Engineer: The target is a DUF4180 domain-containing protein from Hymenobacter, and the binder is a nanobody.

Target sequence: MSLLILLDEPHLTISYDSRNQWLYTDWVGNQNLRTLQLGCEQIILHLQAEHCRKILNDNTRLSSVHAQARSWVEEGFLKQLAAAGLEYMAWVYSLDFDSRFSTDLTLLRNTQTVVVGFNDLVAAYAWLEKCEAH

Starting nanobody: QGQLVESGGGLVQPGGSLRLSCADAGSTFMYSDAAWYRQAPGKERELVARIMWYDGTDYADFVKGRFTISRDNAKSTLYLQMNSLKPEDTAMYYCAREKVYSDDDSLYWGQGTRVTVSA

In silico complex, binder last:
Amino acid sequence: MSLLILLDEPHLTISYDSRNQWLYTDWVGNQNLRTLQLGCEQIILHLQAEHCRKILNDNTRLSSVHAQARSWVEEGFLKQLAAAGLEYMAWVYSLDFDSRFSTDLTLLRNTQTVVVGFNDLVAAYAWLEKCEAH
Amino acid sequence: QGQLVESGGGLVQPGGSLRLSCADAGSTFMYSDAAWYRQAPGKERELVARIMWYDGTDYADFVKGRFTISRDNAKSTLYLQMNSLKPEDTAMYYCAREKVYSDDDSLYWGQGTRVTVSA
Repeated sequence: MSLLILLDEPHLTISYDSRNQWLYTDWVGNQNLRTLQLGCEQIILHLQAEHCRKILNDNTRLSSVHAQARSWVEEGFLKQLAAAGLEYMAWVYSLDFDSRFSTDLTLLRNTQTVVVGFNDLVAAYAWLEKCEAH
Repeated sequence: QGQLVESGGGLVQPGGSLRLSCADAGSTFMYSDAAWYRQAPGKERELVARIMWYDGTDYADFVKGRFTISRDNAKSTLYLQMNSLKPEDTAMYYCAREKVYSDDDSLYWGQGTRVTVSA
């Protein structure tokens, strides 16, 4: 099985995994507040269009997140996805230590969404596959 | 859709090693599953190893830990590291790629590279 590419931009590729009925989000390079917000809009659009409840979020090709944008990842990005009906996210950490260190997934409080961090894509895929979405 | 080009085959003694390569010019390399197959004279083509777009791997039982499939997305290249080669590994080796989001016969095939294991 191969992915269906839904969005292919320099900073973000969004793909649909039809076998598992989830989105694969592949972040690339340097991100600032604008690229993250635009990416989040597109992820929400496709999450709803494909009726997905799961995301495999891949940050392994992410180089950096601008400091001004890092708080928005914790307060805006994850909360907007939860509000859009996301139930499970596998978060594969960036290779960039600064970006990885500043992201605290436990800050997604008071939502039904479960986000778990992983150091590799295979482990993330296996975990997400076992999650039961409604 | 890309064109697959295998290389790295040759003549090797039992116990030797070879590294097969498969170059793919396609822009969707990293989002599709890929595989190595082999075909010995008079036999059907058989799966050797598969690598999924998420880097999960699957091996035929006869491999028994001797071969390793891998890929380099930056170079759009699939690899098969073959160690502890035996005469029964003698075959044409083909790389194959799944077409991205296709519901027909969805594999591309390369031309093959020959591996001969003999004293």

Where is the site?

Analyst: It spans the target's N-terminal residues M1 to I5, a strand surface including T13, Y24, D26 and L56, the loop residue R61, and a helix bearing L121, V122 and Y125. The nanobody's CDR1 lies over the strands, CDR2 reaches the helix, and CDR3 meets the N-terminal segment. Numbering is sequential along each chain and follows no antibody scheme. All structures and binding outcomes here are predictions, with no measurements behind them.

Engineer: Take the best design so far as the reference for each mutant. What does W53L do in CDR2?

Analyst: W53L underperforms in silico. The tryptophan lies against target L3, Y24, L56 and Y125, bridging strands and helix. The leucine mutant cannot be placed reliably, perhaps because a smaller side chain fails to span that hydrophobic surface.

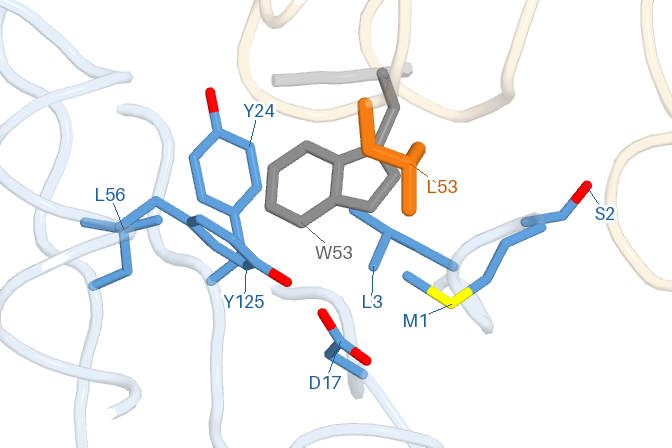
W53L is shown with the old side chain in gray, the new in orange, and target residues including L3, Y24, L56 and Y125 in blue. Throughout, dashed lines are the polar contacts of just the one model drawn; the discussion ignores those that don't recur across predictions.

Engineer: And D55G, in the same loop?

Analyst: D55G is a predicted gain and becomes the reference. Both residues only graze target V122, and binder Y31 loses a backbone hydrogen bond with target L3, so the contacts don't explain it. Removing a charge beside a hydrophobic patch may help.

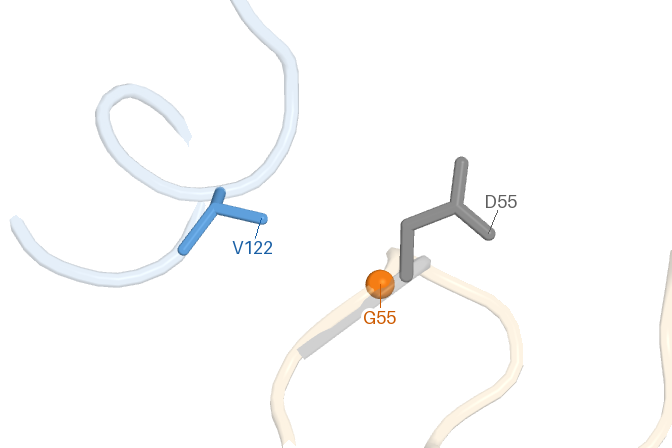
D55G is shown beside target V122.

Engineer: What about its neighbour, Y54E?

Analyst: Y54E brings a large predicted loss. The tyrosine rests on L121, V122 and Y125 of the target helix, whereas glutamate leaves the binding arrangement uncertain. A carboxylate is probably costly to bury against such nonpolar side chains.

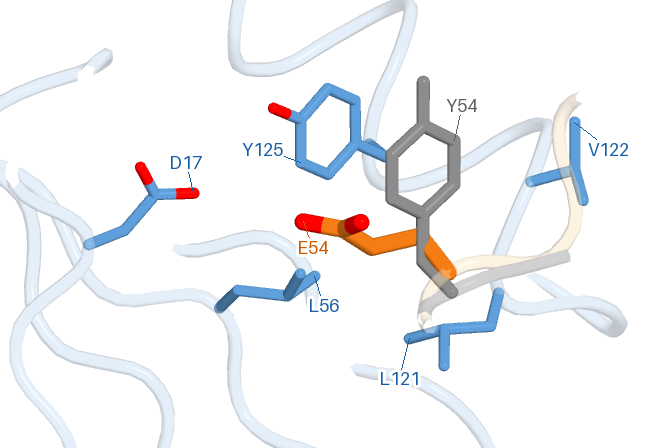
Y54E is overlaid on the earlier design's pose, near target L121, V122 and Y125.

Engineer: How does Y31F fare in CDR1?

Analyst: Y31F is predicted to be neutral, so tyrosine stays. Phenylalanine keeps the packing with target L3, I5 and T13 but gives up contact with Y24 and hydrogen bonds to T13, D26 and R61. That suggests the ring matters more than the hydroxyl.

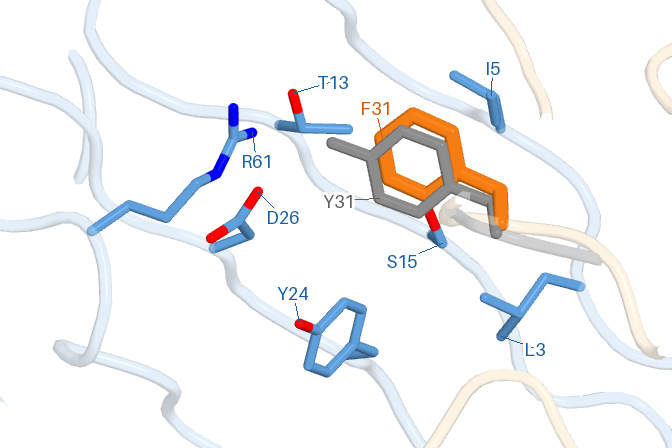
Y31F is shown among target L3, I5, T13, Y24, D26 and R61.

Engineer: What happens with W53M?

Analyst: W53M comes out far behind in the prediction. The reference tryptophan contacts target L3, Y24 and Y125, but methionine yields no dependable placement. As with leucine, hydrophobicity alone seems a poor replacement for a broad, rigid ring.

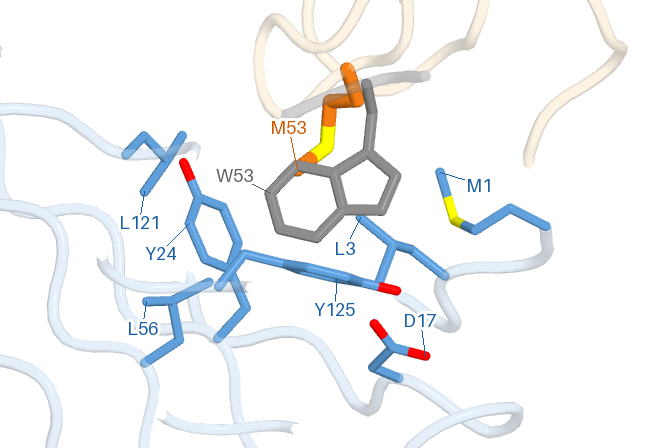
W53M is shown with target L3, Y24, L56 and Y125.

Engineer: And Y31T?

Analyst: Y31T is predicted to bind more weakly. Threonine touches target L3 and forms a backbone hydrogen bond with it, but loses tyrosine's other partners, probably for lack of reach. Elsewhere, binder D33 gains contact with target M1, while binder Y101 leaves target I5.

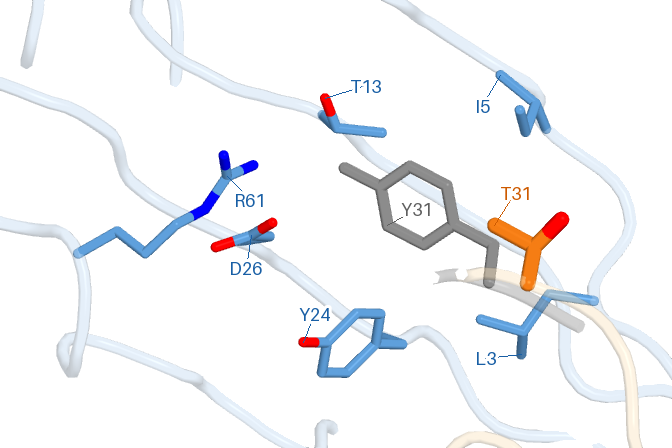
Y31T is shown near target L3, I5, T13 and Y24.

Engineer: What does Y54V do?

Analyst: Y54V is predicted to be deleterious. Valine still meets target L121 and Y125 but misses V122, and a new contact between binder M52 and target Y125 does not compensate. The smaller side chain appears to cover too little of the helix.

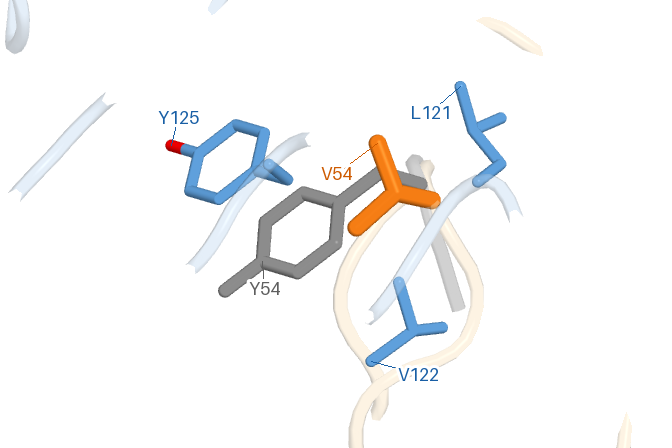
Y54V is shown beside target L121, V122 and Y125.

Engineer: In CDR3, how does V100I compare?

Analyst: V100I comes out level in the prediction. Valine sits against target I5, while isoleucine only brushes L3 and I5. The extra carbon finds no firm packing, and valine stays.

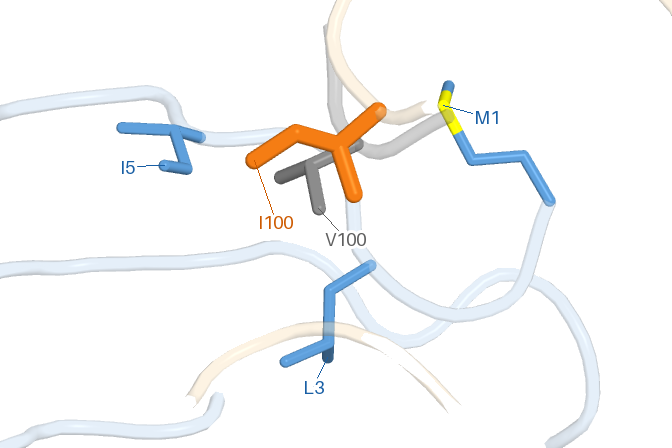
V100I is shown with target M1, L3 and I5.

Engineer: And V100L?

Analyst: Predicted binding is essentially unchanged with V100L. Leucine meets target I5 just as valine does, so this spot seems to accept several aliphatic shapes. The reference stands.

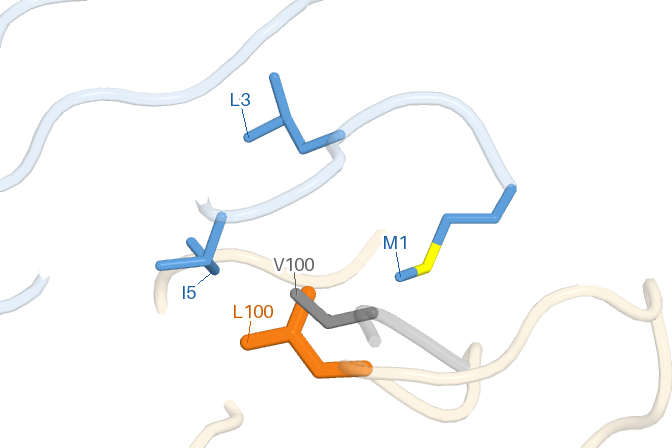
V100L is shown near target M1, L3 and I5.

Engineer: What about Y54R?

Analyst: Y54R is predicted to bind far more weakly. Tyrosine's fit against target L121, V122 and Y125 gives way to an unresolved arrangement. Either charge fares much worse than tyrosine here, consistent with a patch that prefers a nonpolar partner.

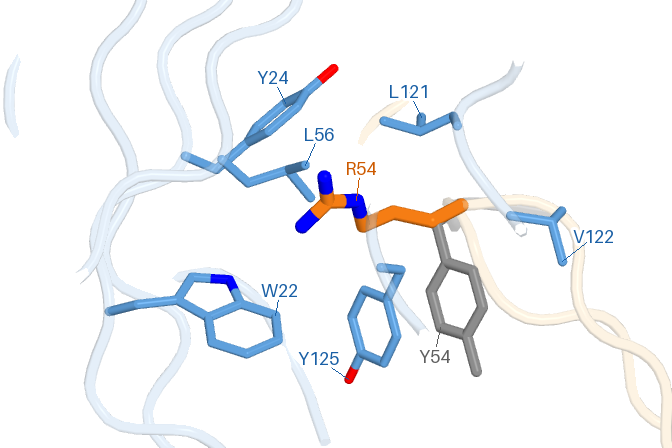
Y54R is overlaid on the earlier design's pose, beside target L121, V122 and Y125.

Engineer: How does Y101M fare in CDR3?

Analyst: Y101M makes no clear difference in silico and is not kept. Methionine preserves tyrosine's contact with target I5, which apparently needs no aromatic ring.

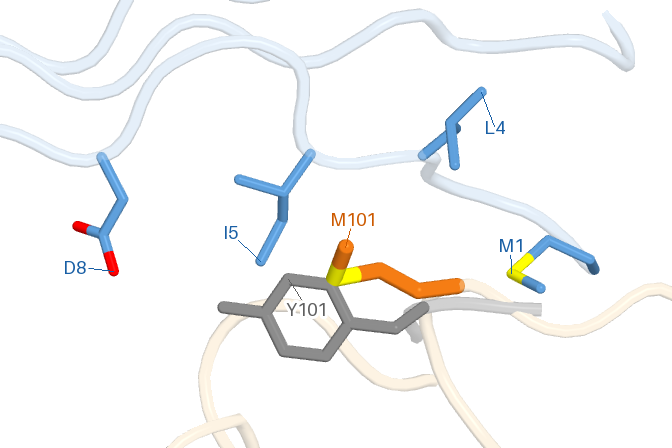
Y101M is shown with target L4, I5 and D8.

Engineer: And Y31W?

Analyst: Y31W is a predicted loss. Tryptophan retains packing with target L3, I5 and T13 but drops Y24 and tyrosine's hydrogen bonds. Phenylalanine does the same without penalty, so the contacts alone don't account for this. The larger ring may fit less comfortably.

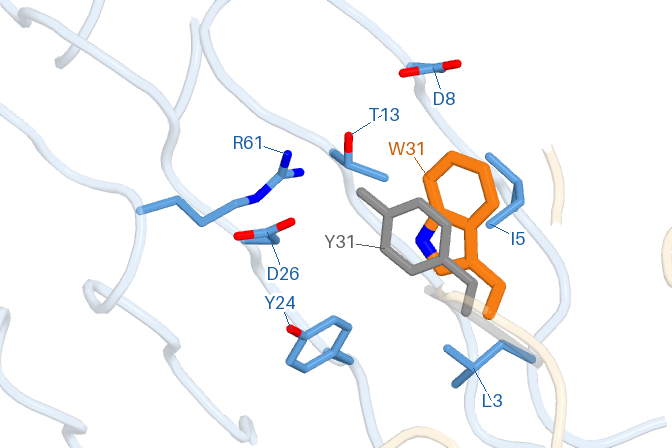
Y31W is shown among target L3, I5, T13, Y24 and D26.

Engineer: What does M30R do next door in CDR1?

Analyst: M30R outperforms the reference in silico and is carried forward with D55G. Both side chains lie against target R61, and arginine brings a like charge close to it, so the contacts offer no clear explanation. Arginines can stack despite their charges, but that is only a possibility here.

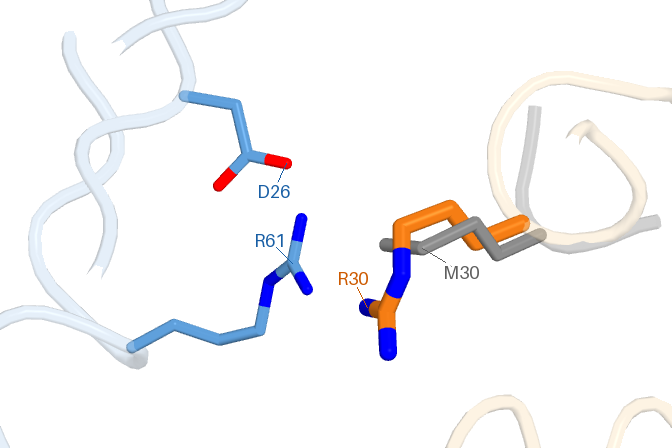
M30R is shown beside target D26 and R61.

Engineer: From there, what about R30E?

Analyst: R30E comes out behind in the prediction, so arginine stays. Glutamate could in principle pair with target R61, yet it hardly reaches it, and binder W53 loses contact with target L56. Packing along R61 may matter more than complementary charge.

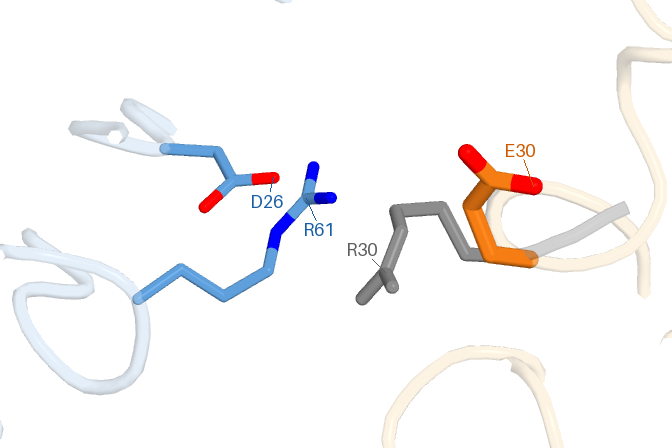
R30E is shown with target D26 and R61.

Engineer: How does Y101V compare?

Analyst: Y101V is predicted to be neutral. In this reference, tyrosine contacts target I5 and hydrogen-bonds to D8, while valine makes no lasting contact. Those interactions seem to contribute little overall.

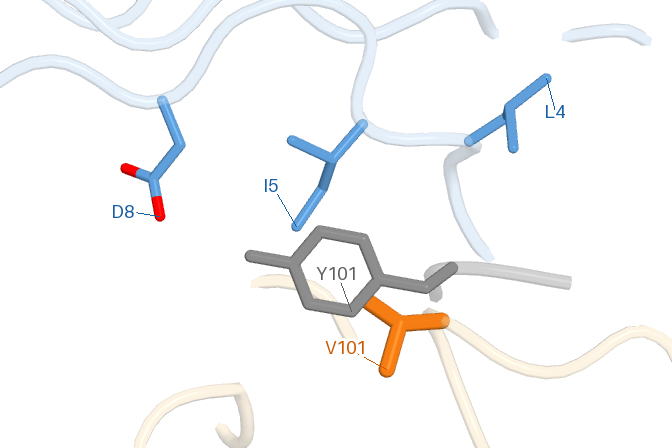
Y101V is shown near target L4, I5 and D8.

Engineer: And Y101I?

Analyst: Y101I roughly ties with the reference in silico. Isoleucine trades the interactions with target I5 and D8 for a glancing touch on L4, again suggesting a tolerant position. Tyrosine is retained.

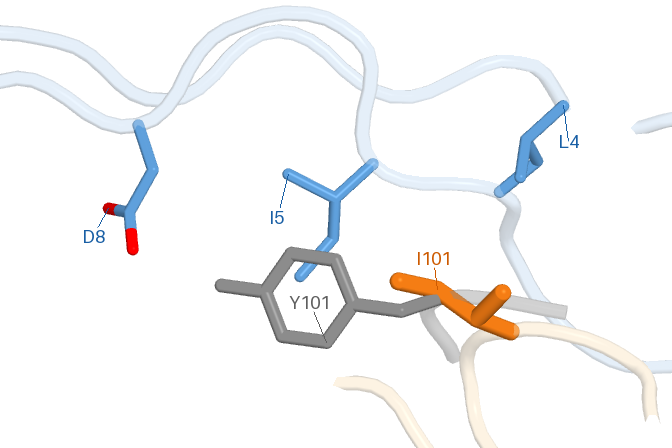
Y101I is shown beside target L4, I5 and D8.

Engineer: What happens with E98G, also in CDR3?

Analyst: E98G is predicted to bind more tightly and joins the reference. Glutamate lies against target M1 and S2, whereas glycine just skims S2. However, binder Y31 regains its backbone hydrogen bond with target L3, and binder D33 gains a backbone hydrogen bond to target S2. Removing the side chain may let the target's N-terminus settle against CDR1.

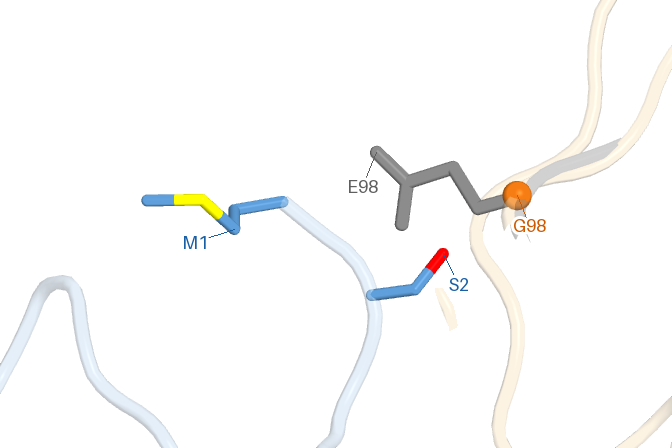
E98G is shown with target M1 and S2.

Engineer: Which design is best overall?

Analyst: M30R/D55G/E98G, which comes out far ahead of the start in the prediction and has a confidently modelled interface.

Its sequence: QGQLVESGGGLVQPGGSLRLSCADAGSTFRYSDAAWYRQAPGKERELVARIMWYGGTDYADFVKGRFTISRDNAKSTLYLQMNSLKPEDTAMYYCARGKVYSDDDSLYWGQGTRVTVSA

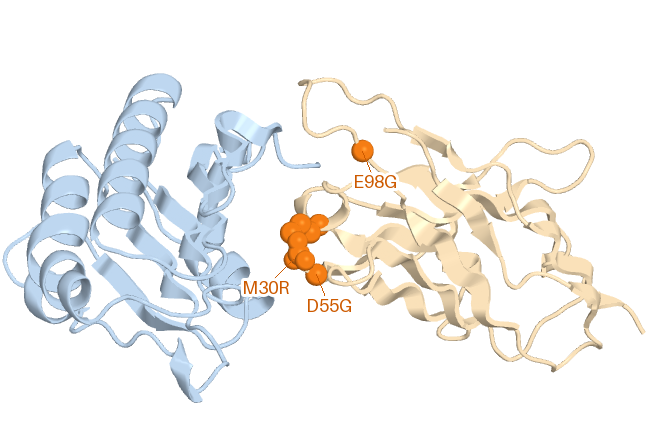
The whole final complex is shown with the target in pale blue, the binder in pale orange and M30R/D55G/E98G as orange spheres.

Engineer: What does this target want from a binder?

Analyst: The predictions favor an aromatic core at binder positions 31, 53 and 54. W53 spans target L3, Y24, L56 and Y125, and Y54 covers the target helix at L121, V122 and Y125. Position 31 suits tyrosine or phenylalanine, lying over target L3, I5 and T13.

Around that core, they favor arginine at binder position 30, beside target R61, and glycine over the acidic residues at 55 and 98, the latter probably making room for backbone hydrogen bonds to the target's N-terminus. Binder positions 100 and 101 accept the hydrophobic alternatives tried, with no predicted gain. The choices they disfavor are leucine or methionine at 53, a charge or valine at 54, threonine or tryptophan at 31, and glutamate at 30.